Side-chain swaps in a minibinder against a SnoaL-like protein

The target is a SnoaL-like domain-containing protein from an unclassified Phenylobacterium.

Target sequence: MSAAENKRLMQTAFEALGRGDSRPYLDLLDDDFTFTITGQTPWSRTIAGKAAVRRELFGPLFAQFADQYTAQLVNLIAEGDTVVVEHRGCVTTKGGKLYNNEYCLVCRLENGKLKSVKEYADSLLVDRVLDPPPWAQAEGSA

Starting binder sequence: DDDLDDDELEELAAAYAAELAALEESDDDDDDILRKKAAAYNAALMKMPNPEDEERFLELVRRLRR

Predicted complex (target, then binder):
Amino acid sequence: MSAAENKRLMQTAFEALGRGDSRPYLDLLDDDFTFTITGQTPWSRTIAGKAAVRRELFGPLFAQFADQYTAQLVNLIAEGDTVVVEHRGCVTTKGGKLYNNEYCLVCRLENGKLKSVKEYADSLLVDRVLDPPPWAQAEGSA
Amino acid sequence: DDDLDDDELEELAAAYAAELAALEESDDDDDDILRKKAAAYNAALMKMPNPEDEERFLELVRRLRR
């Protein structure tokens, strides 16, 4: 698919996600989708597989939000099979803290499906505001 | 396999129903409650890979809230 069509797909998905509607974004995910959070926070790792990303990362992350997640889509840059998304989130956590991170997402698409996202964001804000993910609290993993 | 099994859907539905009940007992005004309910639904939706899971989830939620 063209860079322009990839850009349009990502724009539609992120505009909806920013107003609390995750369906267009979730519909784009490939079965082998991978998500990487960069940095050295408790959330920082690569998770492979759409089902794993949804159950282990997206679910626990969004479960911390006390209110509707909103976001401002700031910019989209597309070239080849890559779309870079810049956006600013805004949400209050169930702990009463403001989580208003700014993101640069390097996204790769193939055949109209989202293959990978690598998230760059303010790691200090993540560490100070979000509770650790389930895997960071687990002990005795085999 | 991407689908949630019955136990996973039951657990998700129970957690969501409990969150709704807590919101309905809160001191928040109606608009805040509605917005927070939408956020709770979105969090649950993140875990459901297909429309069939969502249909089953909503049926379970209705049973729990009767």

All structures and effects described here come from computation, and none has been measured in an experiment.

The first mutant carries three binder swaps: E8D, E19Q and M46Y. In helix 1, E8 grazes target R55 and E19 forms a salt bridge with target K94. In helix 2, M46 nestles against target S22, L26, F58 and F62. My guess is that these swaps greatly weaken predicted binding, so the starting sequence remains the working design, the one on which new mutants are built. The mutant has no reliable placement on the target. A rigid tyrosine may not fit the largely hydrophobic patch that accepts a flexible methionine, though the other swaps could share the blame.

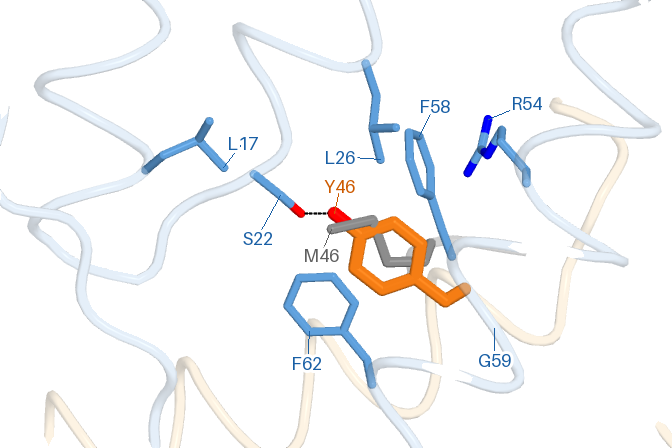
M46Y near target L26, F58 and F62, with the old side chain in gray, the new one in orange and target residues in blue. Dashes in these pictures mark polar contacts in a single prediction; the discussion ignores those that don't recur across predictions.

Next come D3E and K36E. Binder D3, in the opening loop, brushes target R55, while K36 in helix 2 rests against target D67. With this pair, the predicted affinity falls, and neither swap is kept. The bound arrangement becomes uncertain, leaving no contacts to interpret. One plausible cause is repulsion between the new glutamate at 36 and target D67.

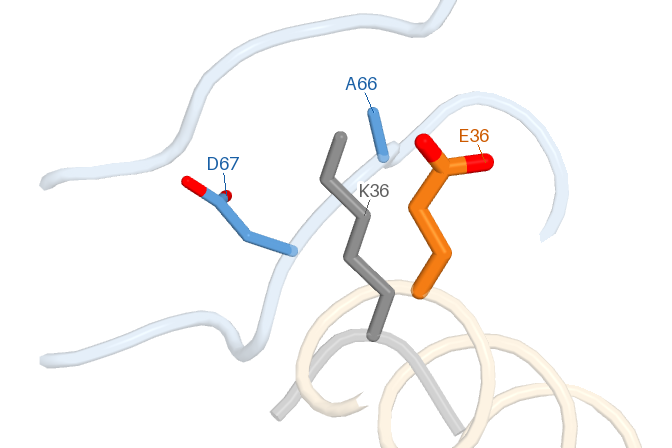
K36E beside target A66 and D67.

P51D changes a residue in binder helix 3 that has no lasting contact with the target. According to the structural model, it increases binding, and it enters the working design. The aspartate makes no stable contact either, although binder L45 now also leans on target L26. The contacts do not directly explain the gain; removing proline's backbone restriction may let the neighboring segment settle differently.

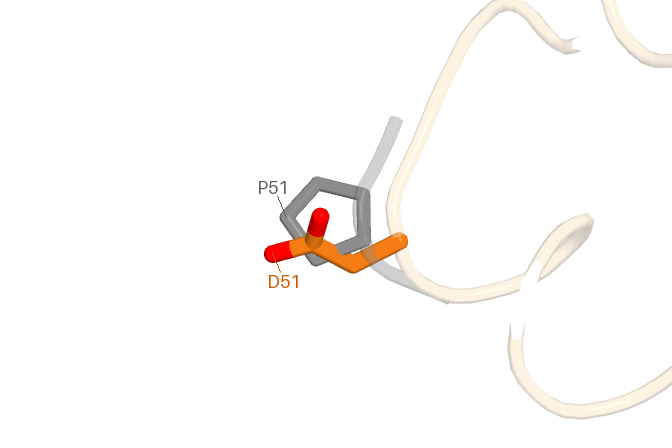
P51D on the binder, with no target residue close enough to draw.

D5S is now paired with N42Q. Binder loop residue D5 has no regular partner, whereas N42 in helix 2 hydrogen-bonds to both the side chain and the backbone of target S22. I expect this pair to weaken binding sharply, and it is set aside. Q42 keeps a bond to target S22 but loses the one to its backbone, instead reaching target F62, Q68 and Y69 and bonding to the Y69 backbone. Binder R35 and K36 lose their packing on target Q68 and D67, which suggests that the longer amide shifts helix 2.

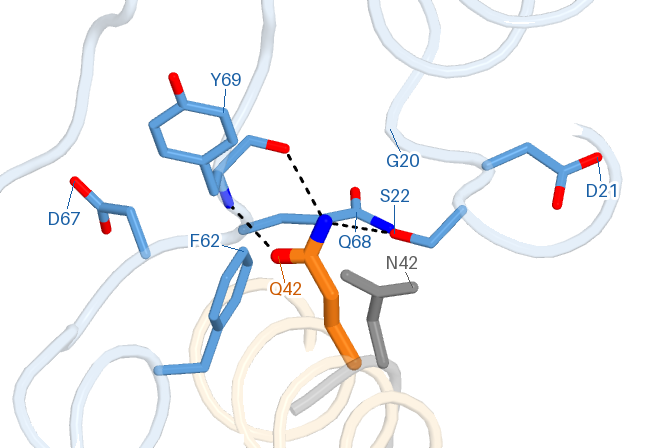
N42Q among target S22, F62, Q68 and Y69.

Another mutant combines N42Q with N50T, altering the binder's link to target S22 and a loop residue with no settled contact. With these swaps, the computed affinity drops far below that of the working design. T50 only skims target R54, and Q42 again trades the backbone of target S22 for that of Y69. Binder D2 and D3 also lose backbone hydrogen bonds with target R55. Suspicion falls on the shared N42Q, but neither mutant isolates it.

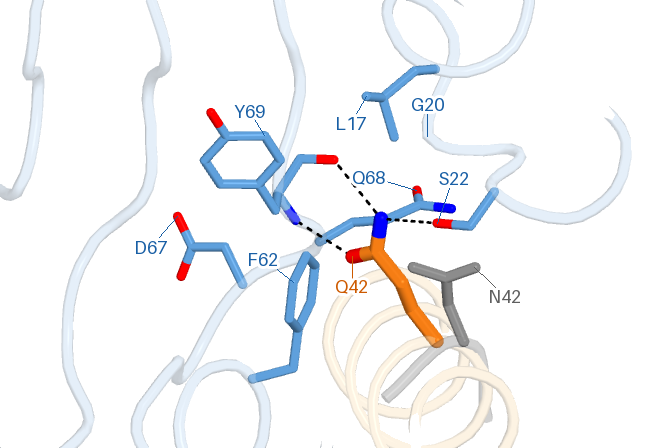
N42Q with target G20, S22, F62 and Y69.

D2P and E19A remove two acidic side chains from the binder. D2 lies against target A51 and makes a backbone hydrogen bond with target R55, while E19 pairs with target K94. The model predicts much less binding, and both swaps are dropped. No dependable complex emerges. Alanine cannot form the salt bridge and proline constrains the loop, so either could be responsible.

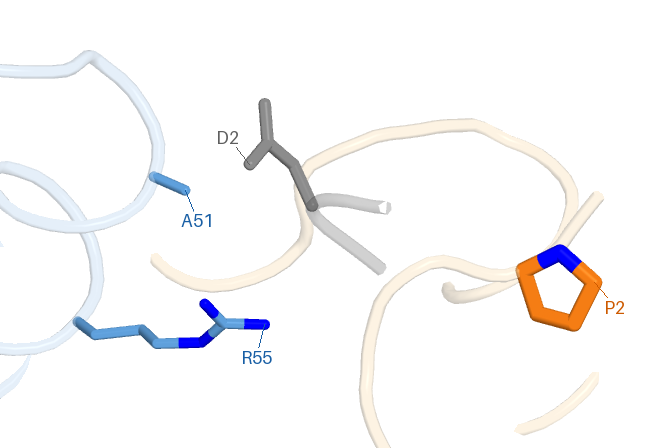
D2P near target A51 and R55, with the mutant laid onto the earlier design's pose.

L45S is tried alone. This leucine in binder helix 2 sits against target R23 and L26 and has a backbone hydrogen bond with target R54. My prediction is that the swap weakens binding severely, so leucine stays. Serine makes only glancing contact with target S22, R23 and L26, and the R54 bond disappears, as does the salt bridge from binder R35 to target D67. Serine is probably too short to brace the helix here.

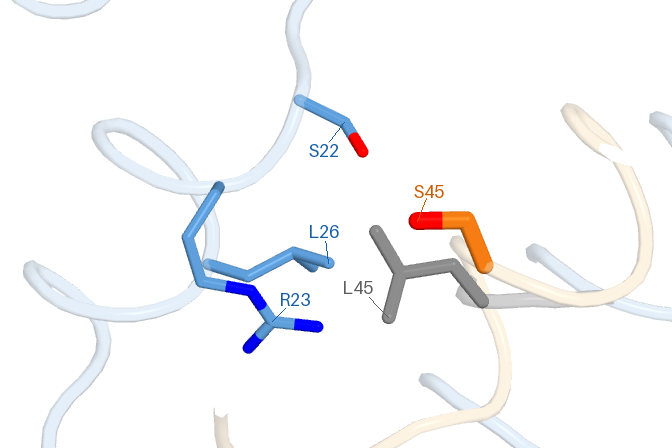
L45S facing target S22, R23 and L26.

L4Y and M48L both fall in binder loops. L4 rests on target R55, and M48 shares a backbone hydrogen bond with target R54. With the two swaps, the modelled affinity declines, and the working design is unchanged. Both new residues preserve those contacts. Elsewhere, binder R35 gains packing on target D67 while K36 loses it, and N42 lets go of the target S22 backbone. The cost may therefore be indirect, since the local contacts do not account for it.

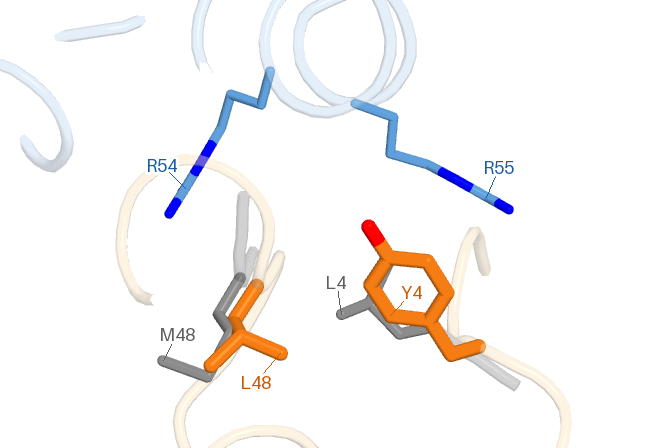
M48L and L4Y alongside target R54 and R55.

E19A returns with N42V, replacing the binder's partners for target K94 and S22. According to the model, binding decreases steeply, and the mutant is discarded. It cannot be placed on the target with confidence. Neither new side chain can form a hydrogen bond or salt bridge, so the loss of polar anchoring is a likely reason, though the share of each swap is unknown.

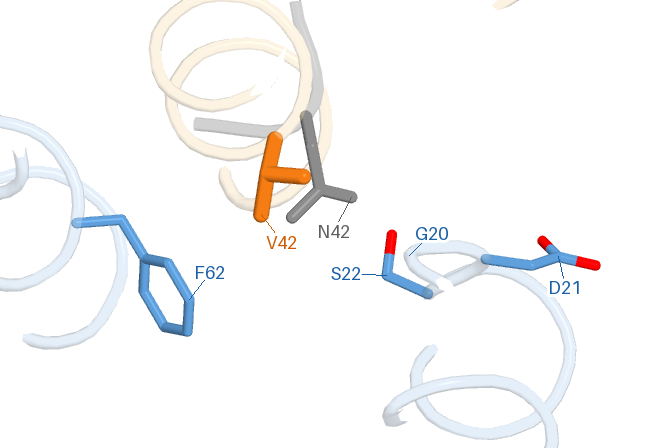
N42V near target G20, D21, S22 and F62.

N42Q now appears by itself, adding a single methylene to the binder side chain that holds target S22. I expect it to weaken binding greatly, and asparagine is retained. Q42 once more contacts target F62, Q68 and Y69 and gives up the S22 backbone, while binder R35 and K36 lose packing. This swap alone is enough for a large predicted loss, even though it touches more of the target. The site seems to need the exact reach of asparagine.

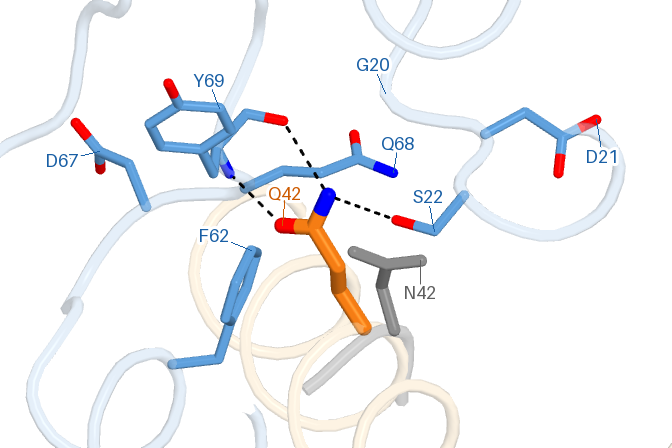
N42Q between target S22 and the stretch from D67 to Y69.

A21E, L45R and K47G arrive together. Binder A21 in helix 1 has no persistent contact. In helix 2, L45 lies on target R23 and L26, and K47 on target R55 and G59. With these swaps, the predicted affinity rises substantially, and all three join the working design. E21 finds no partner, G47 hardly meets the target, and R45 keeps the backbone bond with target R54 while approaching the like-charged target R23. Binder M46 gains packing on target S22, and P49 on target R55. Perhaps removing the lysine lets the end of the helix settle beside the target's arginines, but no single swap can be credited.

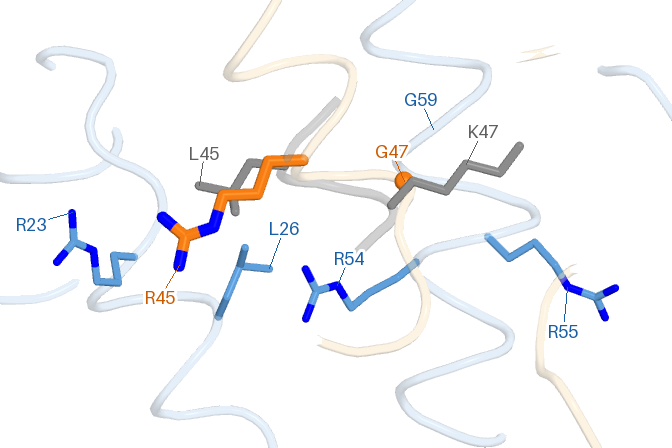
L45R and K47G with target R23, L26, R54, R55 and G59.

The following mutant carries L4I, M46V and M48W. Binder L4 touches target R55, M46 covers the patch around target F58 and F62, and M48 has its backbone bond with target R54. My guess from the prediction is that binding becomes far weaker, so none is adopted. The model finds no convincing binding position. Short, branched valine may underfill the patch, or tryptophan may crowd the loop.

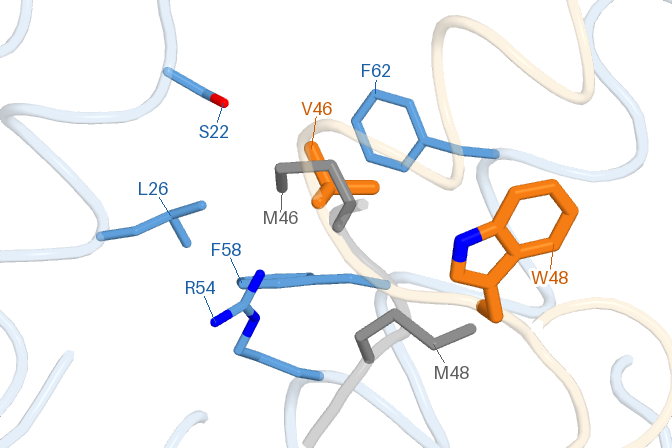
M46V and M48W near target L26, R54, F58 and F62.

D3A, E19Q and R35S each remove a charge from the binder. D3 lightly touches target R55, E19 pairs with target K94, and R35 in helix 2 forms a salt bridge with target D67 while resting on Q68. With this trio, the computed affinity falls a long way, and the working design stands. A3 has no stable contact, Q19 merely brushes target K94, and S35 hydrogen-bonds to the target Q68 backbone. That new bond probably cannot make up for the lost salt bridges.

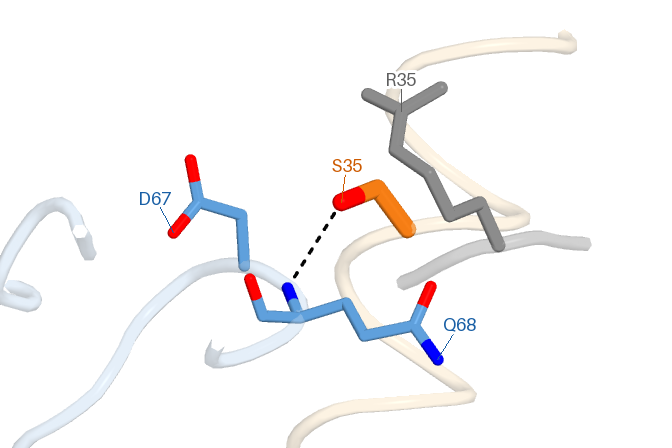
R35S beside target D67 and Q68.

Y16F, R45K and G47S come next. Binder Y16 in helix 1 has no consistent contact, R45 sits near target R23 and has a backbone bond with target R54, and G47 skims target R54, R55 and G59. The structural model indicates decreased binding, so the swaps are left behind. F16 stays unengaged, K45 keeps the backbone bond, and S47 touches as lightly as glycine did. Binder E54 even gains a salt bridge with target R54, so the contacts leave this loss unexplained.

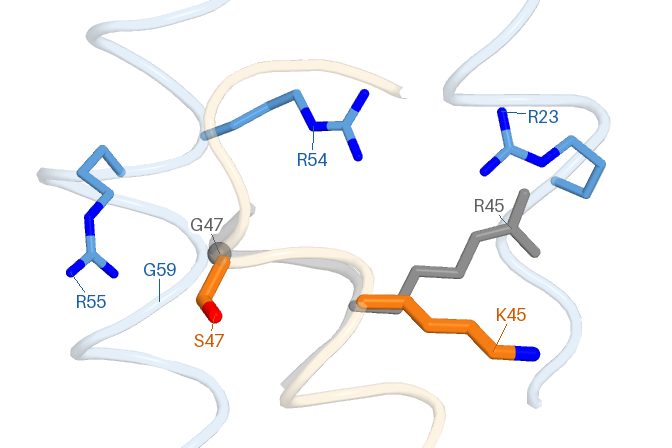
R45K and G47S with target R23, R54, R55 and G59.

G47S is also tried with E8K and A43N. In the working design, E8 forms a salt bridge with target R55, A43 in helix 2 lies against target F62, and G47 makes only faint contact. I predict that this combination weakens binding, and it is not carried forward. K8 loses the salt bridge, and S47 adds no firm contact. N43 stays on target F62 and bonds to the target D67 backbone, but its neighbor N42 loses a bond to target S22. Charge reversal or crowding could be the cause.

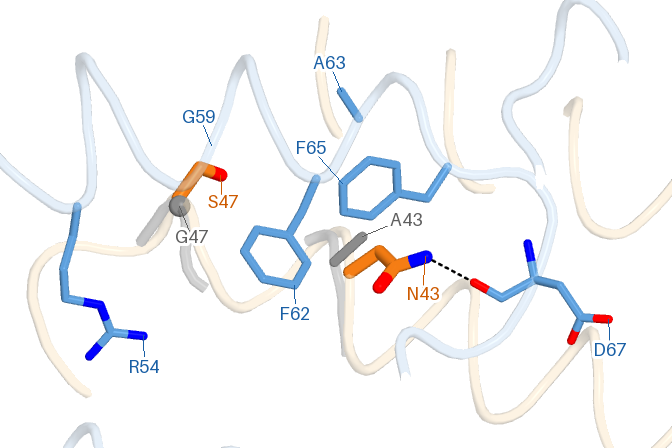
A43N and G47S near target R54, G59, F62 and D67.

D31E and A39G both lie in binder helix 2, where D31 has no steady partner and A39 presses on target D67 and Q68. With this pair, the predicted affinity rises, and the mutant becomes the working design. E31 remains unengaged and G39 scarcely touches the target. Farther along, however, binder R45 gains a salt bridge with target D21 and a hydrogen bond to target S22. Losing the methyl group may let the helix reseat, although a contribution from D31E cannot be excluded.

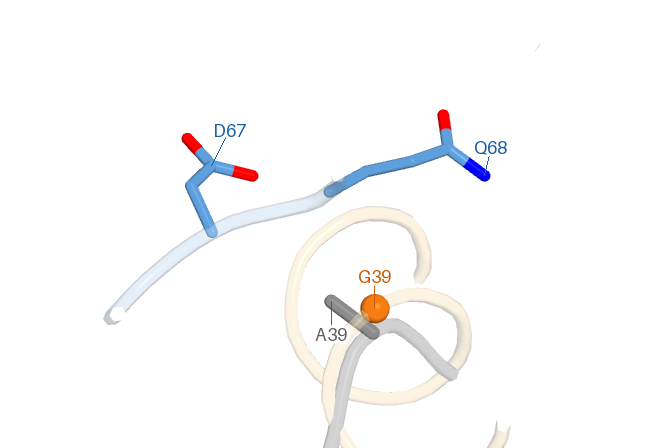
A39G opposite target D67 and Q68.

M46P replaces the binder methionine that contacts target S22, L26, F58 and F62. According to the model, it decreases binding drastically, and methionine is kept. No trustworthy bound structure results. Proline probably cannot span the hydrophobic patch, and it may also distort the helix because it lacks a backbone amide hydrogen.

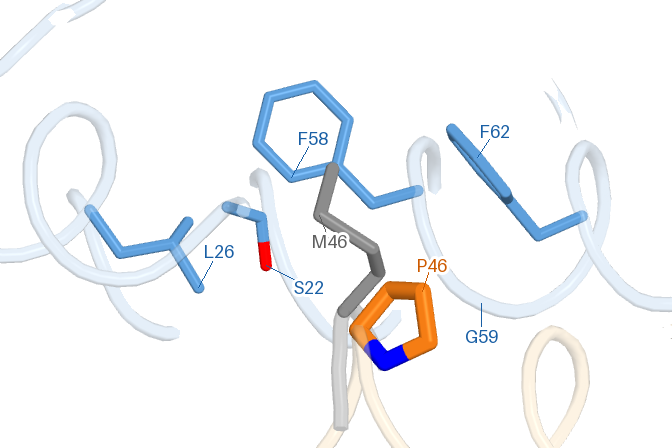
M46P with target S22, L26, F58 and F62.

N42D, R45W and G47M all alter binder helix 2. N42 bonds to target S22, R45 engages target D21, S22, R23, L26 and R54, and G47 just grazes the surface. My expectation is much weaker binding, so the working design holds. D42 loses the S22 bonds. W45 retains the contacts with target R23, L26 and R54 but not those with D21 and S22. M47 settles on target R55 and G59, while binder P49 comes away from target A51 and R55. Hydrophobic bulk seems a poor substitute for the lost polar bonds.

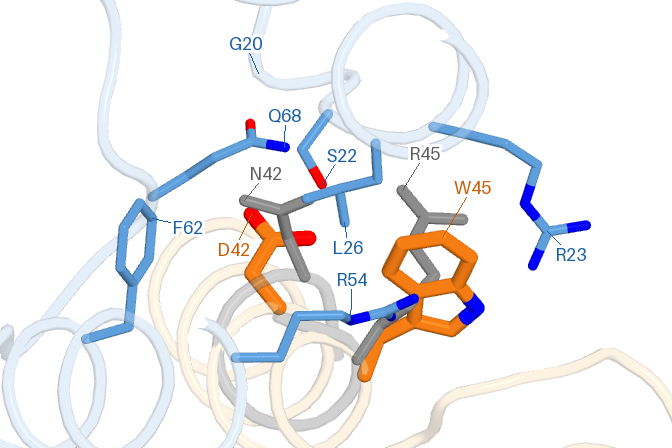
R45W and N42D among target S22, R23, L26, R54 and F62.

The best design overall is the one reached with D31E and A39G, which also carries A21E, L45R, K47G and P51D. It has a confidently modelled interface and is predicted to bind far better than the start.

Final binder sequence: DDDLDDDELEELAAAYAAELEALEESDDDDEDILRKKAGAYNAARMGMPNDEDEERFLELVRRLRR

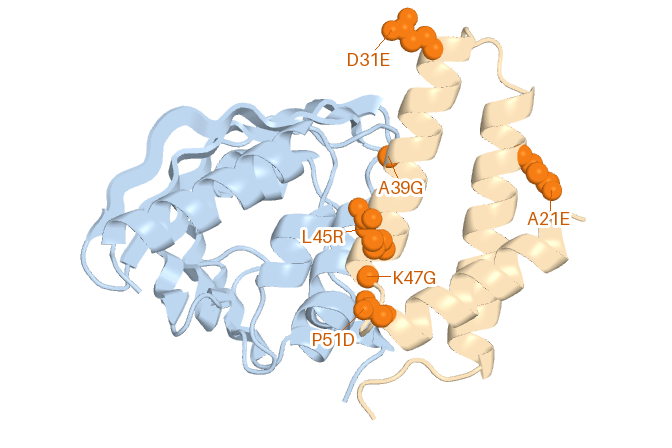
The whole final complex, with the target in pale blue, the binder in pale orange and side chains that differ from the start as orange spheres.

Against this target, the predictions favor an interface centered on binder helix 2. Position 46 suits a flexible, hydrophobic methionine against target L26, F58 and F62. Position 42 suits asparagine, which bonds to both the side chain and the backbone of target S22. Position 45 favors a long side chain, with arginine able to reach target D21 and S22 as well. Around this core, the best design keeps binder E19 opposite target K94, and R35 and K36 beside target D67. It also has aspartate in place of proline at binder position 51 and small residues at 39, 43 and 47, though the evidence for small size comes only from combined swaps.

The predictions argue most directly against glutamine at binder position 42, serine at 45 and proline at 46. They also disfavor combinations that remove the flanking salt bridges, and new contacts that come at the expense of the hydrogen bonds to target S22.